# Pairing a minibinder with a strand edge of YciA

An exposed β-strand offers a binder a row of backbone hydrogen bonds, but almost any extended chain can supply partners for those. Recognizing one particular strand is a job for side chains, which have to suit the shape and polarity of the surrounding surface. That is the problem posed by this site on the acyl-CoA thioesterase YciA from Eubacteriales, where a strand edge runs beside a helix and nearby loops.

Target sequence: MDLYVTKMSRSIMPAMTNRNSTLFGGKLLSWMDEIAGITAARYANSKVATVAIETVLFMKPICGGDFIDVEGRILSVGKTSLRVMIEVSVDKGNGRRENAAEAVFVYVALDESGKPKKVVEEI

Starting binder, 87 residues: REVDLAGLELRILFYFDDDGELAAVDIEITTADGTRRFSIDREPNSSDPNAPAPPRRAYRFRGTDADGNSVAFDVFATGSIDFAYYQ

The predicted pose of the binder on its target:
Amino acid sequence: MDLYVTKMSRSIMPAMTNRNSTLFGGKLLSWMDEIAGITAARYANSKVATVAIETVLFMKPICGGDFIDVEGRILSVGKTSLRVMIEVSVDKGNGRRENAAEAVFVYVALDESGKPKKVVEEI
Amino acid sequence: REVDLAGLELRILFYFDDDGELAAVDIEITTADGTRRFSIDREPNSSDPNAPAPPRRAYRFRGTDADGNSVAFDVFATGSIDFAYYQ
Repeated sequence: MDLYVTKMSRSIMPAMTNRNSTLFGGKLLSWMDEIAGITAARYANSKVATVAIETVLFMKPICGGDFIDVEGRILSVGKTSLRVMIEVSVDKGNGRRENAAEAVFVYVALDESGKPKKVVEEI
Repeated sequence: REVDLAGLELRILFYFDDDGELAAVDIEITTADGTRRFSIDREPNSSDPNAPAPPRRAYRFRGTDADGNSVAFDVFATGSIDFAYYQ
């Protein structure tokens, strides 16, 4: 049941990195939110709004020349909220893969007027 | 200078006003040296009635703690975000 798993892969270019050749953390956070938002919106079949970034662990540096994979999956579903688990892995291009970051993003499902709605409609 | 976030823990809570607009955030950053907290109201729009209305495309949050560390957090109408932490 992985219909609501969303994946993105990127090659890390020098323009995305700081003086130490490590990826700007804000850039990574932006991509994680993008993937998490898509995952939540697909599950809820609606627009969503971010209401929290509960815990982001930036575990390992991501450097220029690395490849990353960002994967989002539904962690839990509340009445109007969704929690999405994000995992970021790094491929160093030498057969090594590392878990570089993980996070939980929290969204609220929205109706067409921009108000909170139930994620799952009641009968 | 902007801090490389590797090895850090980050939490952000979003607070919305009665109109559903993002109005404030709480940001916690945990390092080996401890946790720093920023409670930040959105930067106000211009109060000049003759200024063009800003597009509803960005909510900007800027905070500085007593030690001079600062955060910049932006939320754009496109749904994208941008975050930086400085020491």

The binder's first strand pairs with the target's backbone from Val51 to Phe58, while its sixth strand meets the target's helix around Leu29. All structures and outcomes here are computed rather than measured, with each change in binding reflecting how a structure prediction model rates that variant's interface. Each trial mutates the current lead, the best binder so far.

## The paired strand and the neighboring helix

Trial 1 combines Leu10Lys and Phe14Tyr on the binder's first strand. Leu10 nestles among the target's Leu29, Val56 and Phe58, and Phe14 lies over the target's Thr50, Val51 and Ala52. Predicted affinity falls sharply, and the binder can no longer be placed reliably. A charge in a hydrophobic cluster is a likely cause, though the added hydroxyl may also contribute.

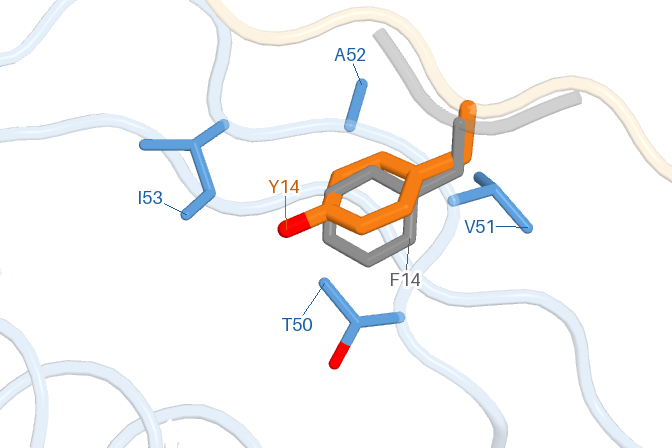
Phe14Tyr overlaid on the earlier pose, with the old side chain gray, the new one orange, and the target's Thr50, Val51, Ala52 and Ile53 blue. Dashes in these pictures mark polar contacts in a single prediction; the discussion ignores those that don't recur across predictions.

Trial 2 makes Asp4Pro, Leu5Phe and Ile81Arg. In the binder's opening loop, Asp4 hydrogen-bonds to target Thr22 and Leu5 touches target Gly25 and Phe58. Ile81, on the sixth strand, rests against the target's Leu29, Ser30 and Asp33. The set is predicted to weaken binding greatly, leaving no dependable model of the complex. Arginine may fit poorly against the helix even with an aspartate nearby, and proline cannot make the old side-chain hydrogen bond, but the effects are inseparable.

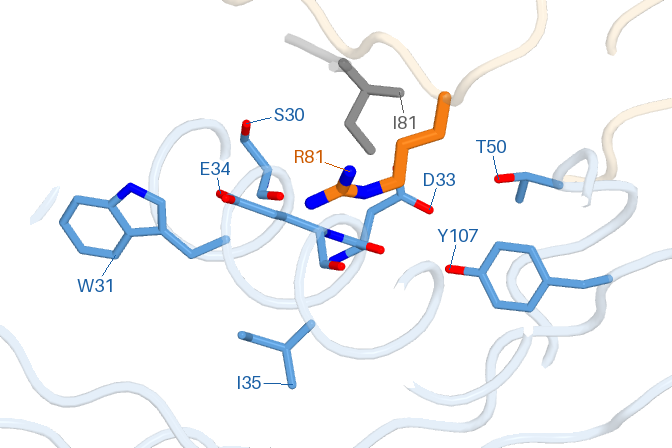
Ile81Arg overlaid on the earlier pose, near target residues including Ser30, Asp33 and Glu34.

Trial 3 is Phe83Leu alone, at a sixth-strand position that contacts the target's Leu29. Predicted affinity falls steeply, and the binder's placement becomes uncertain. Leucine is also hydrophobic, so the ring's reach or flat shape probably matters.

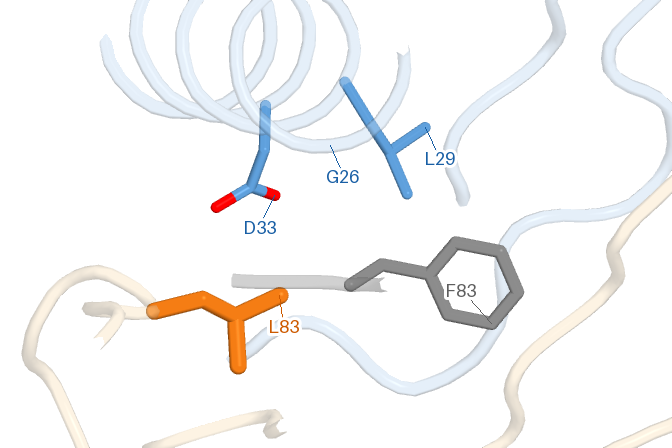
Phe83Leu overlaid on the earlier pose, facing the target's Gly26, Leu29 and Asp33.

## The ends of the paired strand

Trial 4, Phe16Tyr, adds a hydroxyl to a ring that touches the target's Val51 from the far end of the first strand. Predicted affinity rises, and this variant becomes the current lead. The ring now sits against target Thr50 and hydrogen-bonds to its backbone. Tyrosine likely suits this spot because it keeps an aromatic surface while satisfying a polar group.

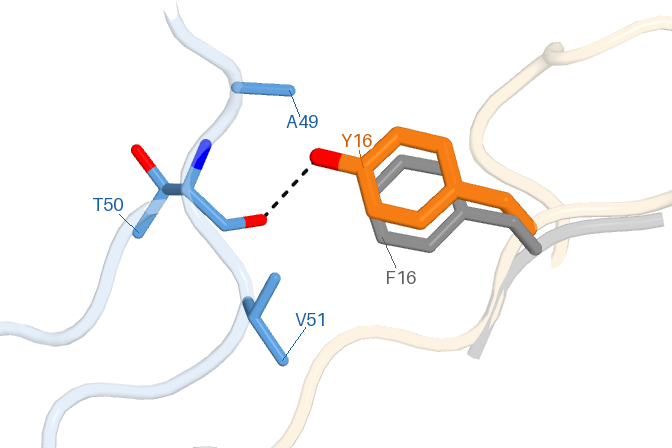
Phe16Tyr beside the target's Ala49, Thr50 and Val51.

At the strand's other end, trial 5 pairs Ala6Val with Leu8Val. The binder's Ala6 touches target Pro61, while Leu8 shares backbone hydrogen bonding with target Phe58. The pair is predicted to strengthen binding, and both mutations are kept. Val6 reaches the target's Lys60 as well as Pro61, and Val8 preserves the backbone pairing. The gain could come from broader packing, from valine's preference for strands, or from both.

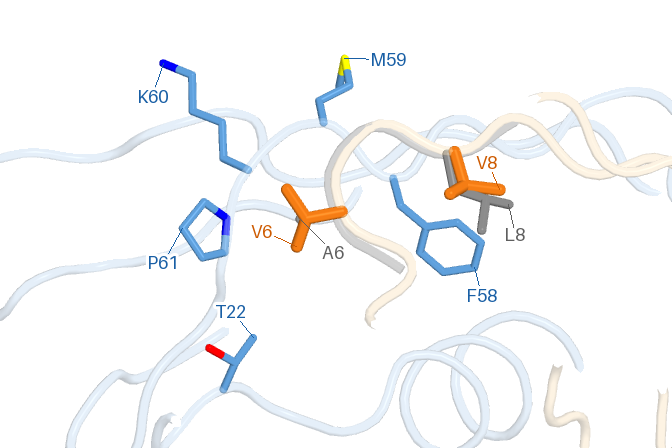
Ala6Val and Leu8Val, with target residues including Phe58, Lys60 and Pro61.

Trial 6 brings Leu5Met, Val8Ala and Pro55Val. The binder's Leu5 lies against target Gly25 and Phe58, Val8 pairs with the backbone of that same Phe58, and the binder's Pro55 is in a loop without lasting target contact. Predicted affinity rises, so all three join the current lead. The new residues keep the old partners, and Val55 still has none. Elsewhere, the binder's Phe83 adds a contact with target Gly26, Leu10 regains its packing with target Leu29, and Arg11 recovers its hydrogen bond to target Thr55. Flexible methionine or smaller alanine may let the interface settle, though no single mutation can take the credit.

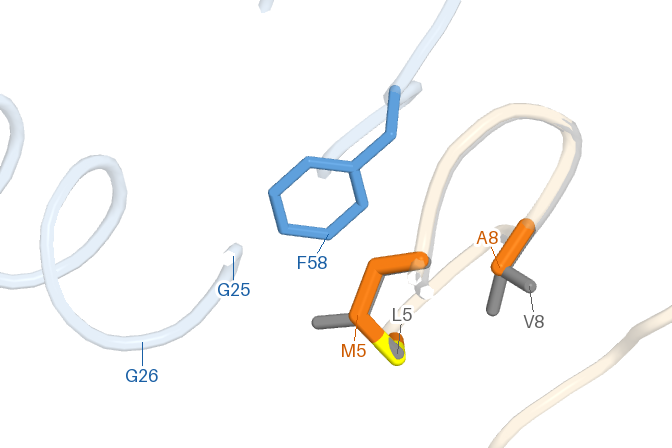
Leu5Met and Val8Ala near the target's Gly25, Gly26 and Phe58.

## The middle of the strand and the helix beside it

Trial 7 introduces Leu10Ser, Ile12Tyr and Gly79Asp. The binder's Leu10 occupies the hydrophobic cluster, Ile12 meets target Ile53 through both backbone and side chain, and Gly79 only grazes target Asp33. Predicted affinity falls a long way, with no trustworthy bound arrangement. Each mutation is a plausible cause: serine removes nonpolar surface, tyrosine adds bulk, and aspartate brings like charges together.

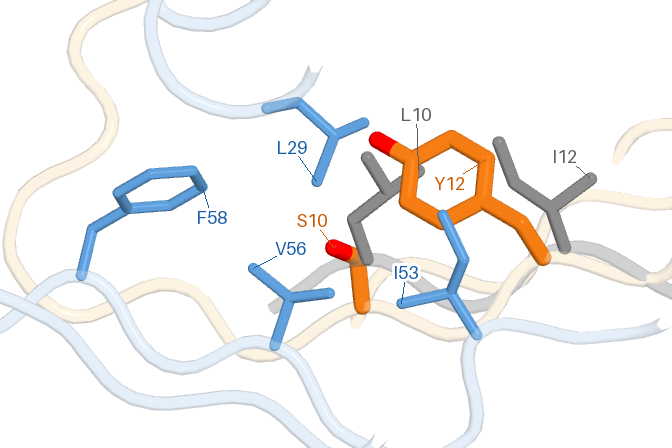
Leu10Ser and Ile12Tyr with the target's Leu29, Ile53, Val56 and Phe58.

Trial 8 couples Val6Ile, beside the target's Lys60 and Pro61, with Ile12Arg, opposite the target's Ile53. Together they are predicted to weaken binding substantially. Ile6 keeps the same neighbors. Arg12 forms salt bridges with target Asp33 and Glu54 and touches target Leu29, but the packing against Ile53 is gone. The binder's Leu13 picks up target Ala52, while Phe14 loses its packing with target Val51 and Ala52, and Arg11 its bond to target Thr55. Accommodating arginine seems to disturb the strand more than the salt bridges repay, although Ile6 may share the blame.

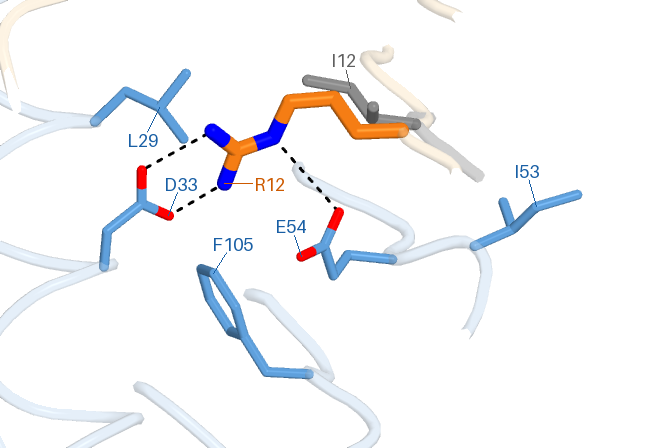
Ile12Arg among target residues including Leu29, Asp33, Ile53 and Glu54.

In trial 9, the mutations are Arg11Tyr and Tyr16Phe. The binder's Arg11 lies along target Glu54 and Thr55, hydrogen-bonding to both, and Tyr16 bonds to the backbone of target Thr50. Predicted affinity falls. Tyr11 merely rests on target Glu54, and Phe16 returns to target Val51. Lost hydrogen bonds are the likely reason, but since this undoes trial 4, the separate cost of replacing arginine is unknown.

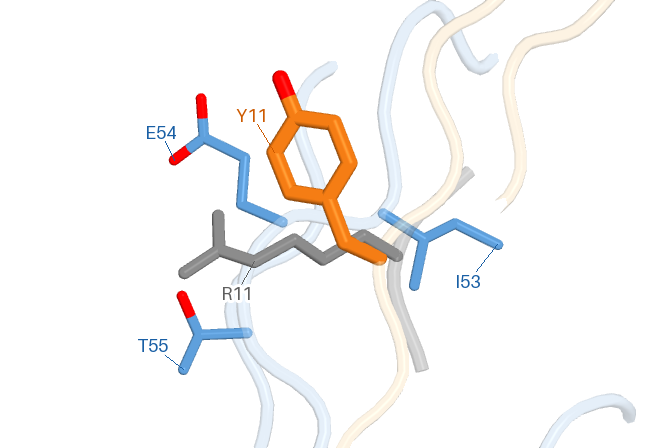
Arg11Tyr alongside the target's Ile53, Glu54 and Thr55.

Trial 10 makes Met5Phe and Ile81Phe. The binder's Met5 contacts target Gly25 and Phe58, and Ile81 contacts target Leu29 and Asp33, with a backbone hydrogen bond to target Ser30. The change is predicted to weaken binding. Both rings retain those partners and Phe81 also presses on target Ser30, but the binder's Phe83 loses target Gly26. Extra bulk at either position may nudge the binder away from the helix.

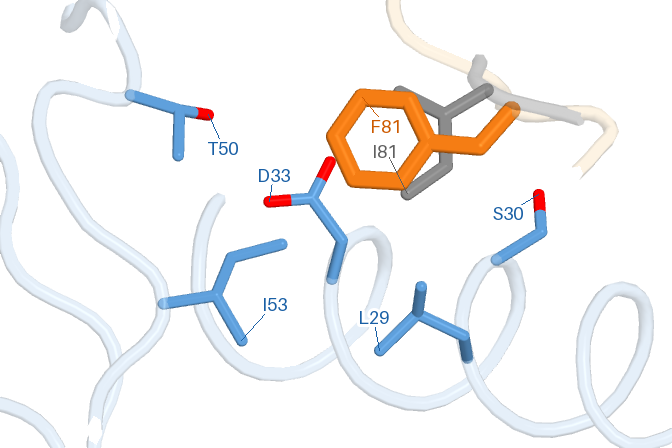
Ile81Phe with target residues including Leu29, Ser30 and Asp33.

## Side chains along the first strand

Trial 11 tests Phe14Val alone. In the current lead, this ring spans the target from Thr50 through Ile53. Predicted affinity falls. Valine maintains the backbone pairing but touches only target Val51, which suggests that the ring's broad coverage adds something pairing alone cannot.

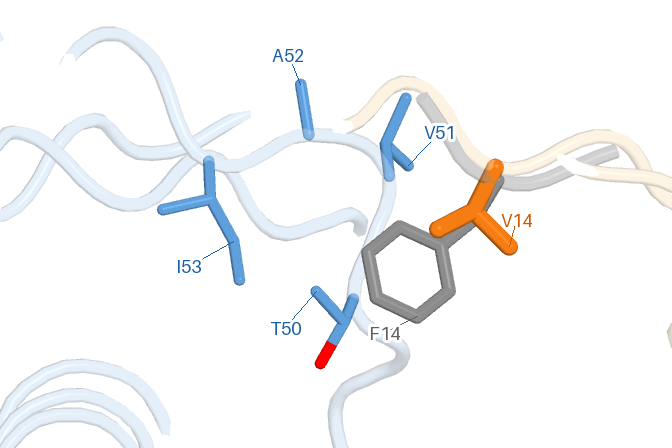
Phe14Val over the target's Thr50, Val51, Ala52 and Ile53.

Trial 12 combines Glu2Asp, Phe14Ser and Tyr16Leu. The binder's Glu2 leans on target Phe24, while the two rings cover the target's strand around Thr50. A large fall in predicted affinity follows, and the model finds no convincing way to seat the binder. Removing both rings and the tyrosine hydroxyl probably loosens this end, consistent with trials 4 and 11.

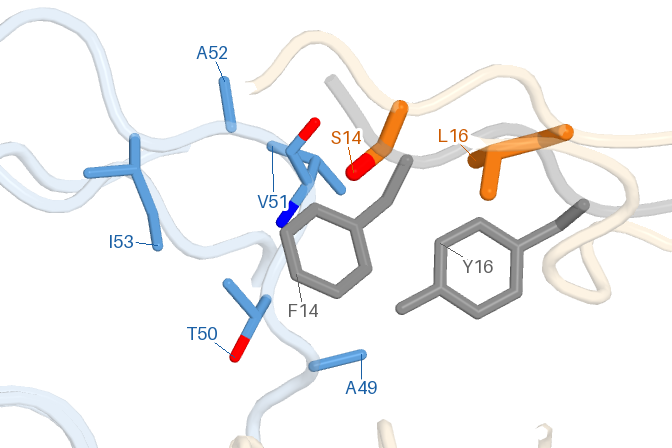
Phe14Ser and Tyr16Leu along the target's strand from Ala49 to Ile53.

Trial 13 pairs Leu10Tyr, in the cluster of target Leu29, Val56 and Phe58, with Leu13Val, at a position that just brushes target Val51 and Ala52. These are predicted to weaken binding severely. Val13 stays peripheral, while Tyr10 adds backbone bonding to target Thr55 but loses target Leu29. The binder's Glu2, Ala8 and Arg11 also lose their respective links to target Phe24, Phe58 and Thr55. Tyrosine may be too large or polar for the cluster, displacing the strand.

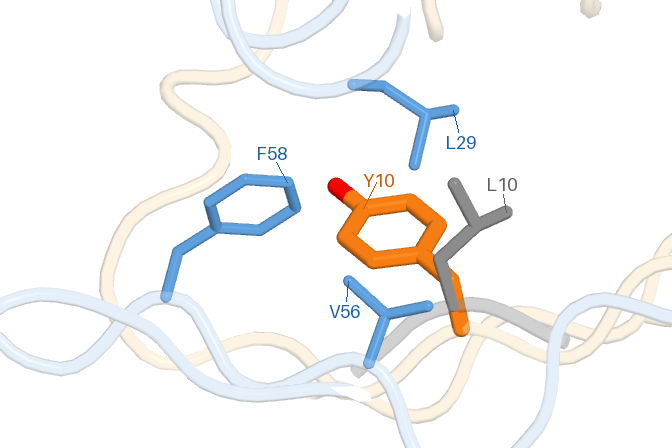
Leu10Tyr among the target's Leu29, Val56 and Phe58.

Trial 14 adds positive charges through Leu13Arg and Ala32Lys. The binder's Leu13 skims target Val51 and Ala52, and its Ala32 sits in a loop with no persistent partner. Predicted affinity is essentially unchanged, and the current lead stays. Neither new side chain engages the target further, which probably explains the tolerance, although the binder's Phe83 slips off target Gly26.

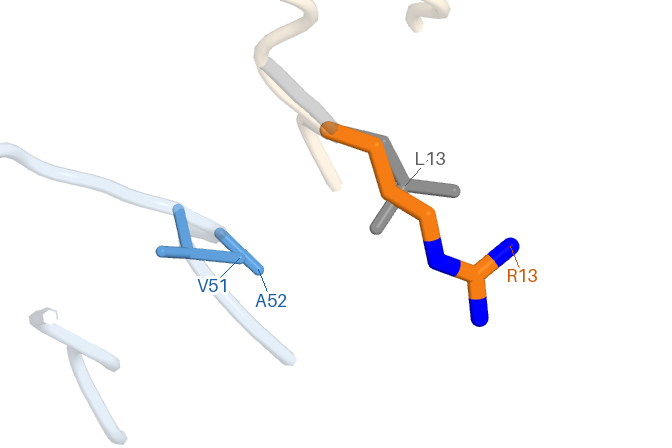
Leu13Arg near the target's Val51 and Ala52.

Trial 15 makes Glu2Lys, next to target Phe24, and Leu10Ala, within the hydrophobic cluster. Predicted affinity falls. Lys2 still touches target Phe24, whereas Ala10 keeps only its backbone pairing with target Val56, and Arg11 loses its bond to target Thr55. An underfilled cluster is the likelier explanation, though the charge reversal cannot be excluded.

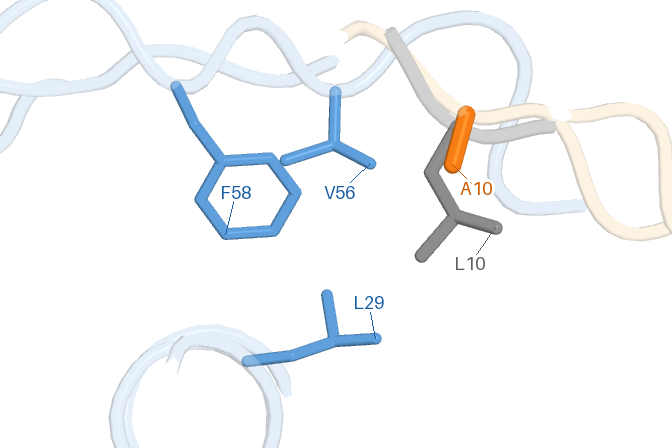
Leu10Ala facing the target's Leu29, Val56 and Phe58.

## The sixth strand

Trial 16 is Ile81Ser, replacing the side chain that lies against the target's Leu29 and Asp33. This single mutation is predicted to weaken binding drastically, and no reliable complex emerges. Small, polar serine presumably cannot supply the packing that holds this strand to the helix.

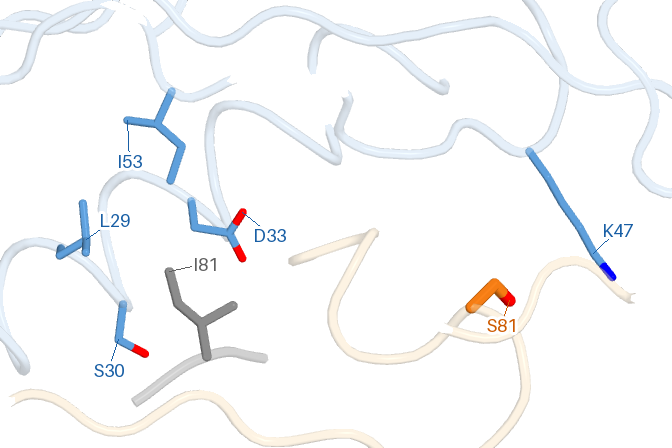
Ile81Ser overlaid on the earlier pose, near target residues including Leu29, Ser30 and Asp33.

Trial 17, Ala84Ser, alters a nearby residue that has no consistent contact with the target. Predicted affinity holds about level, and the mutation is not carried forward. Ser84 also stays clear of the target. The binder's Arg11 loses its bond to target Thr55 and Phe83 its contact with target Gly26, so neither interaction seems decisive by itself.

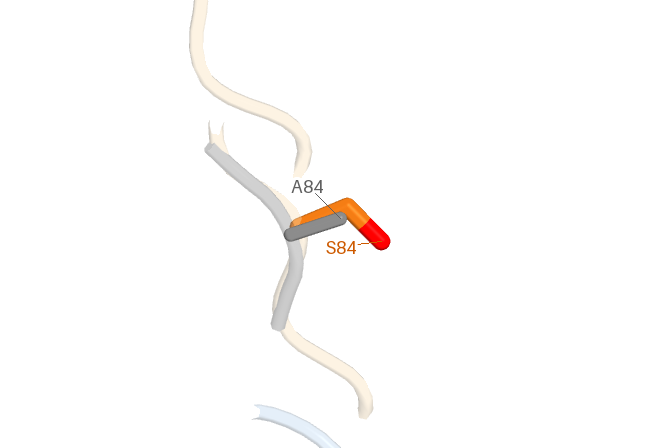
Ala84Ser, with no target residue close enough to be drawn.

## The whole interface

The best design overall is the one from trial 6. It differs from the start by Leu5Met, Ala6Val, Leu8Ala, Phe16Tyr and Pro55Val, and it has a confidently modelled interface and much higher predicted affinity.

Final sequence: REVDMVGAELRILFYYDDDGELAAVDIEITTADGTRRFSIDREPNSSDPNAPAPVRRAYRFRGTDADGNSVAFDVFATGSIDFAYYQ

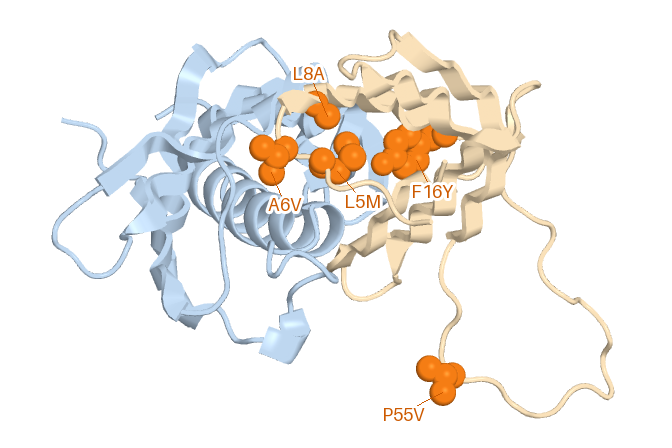
The final complex, with the target pale blue, the binder pale orange, and side chains that differ from the start as orange spheres.

The predictions favor a binder strand paired with the target from Val51 to Phe58 and supported by well-fitted hydrophobic side chains. Single mutations give the clearest evidence: isoleucine at binder position 81 and phenylalanine at 83 against the helix, a broad ring at 14, and tyrosine at 16 to reach the backbone of target Thr50. Combined mutations point less directly to leucine at binder position 10, isoleucine at 12 and perhaps arginine at 11, along with methionine, valine and alanine at 5, 6 and 8.

Binder positions 13, 32 and 84 tolerate the polar substitutions tried. The changes to avoid, according to the predictions, are shrinking the side chains at 14, 81 or 83 and putting charged, small polar or bulky aromatic residues in place of the aliphatic ones at 10, 12 and 81, even where a salt bridge is within reach.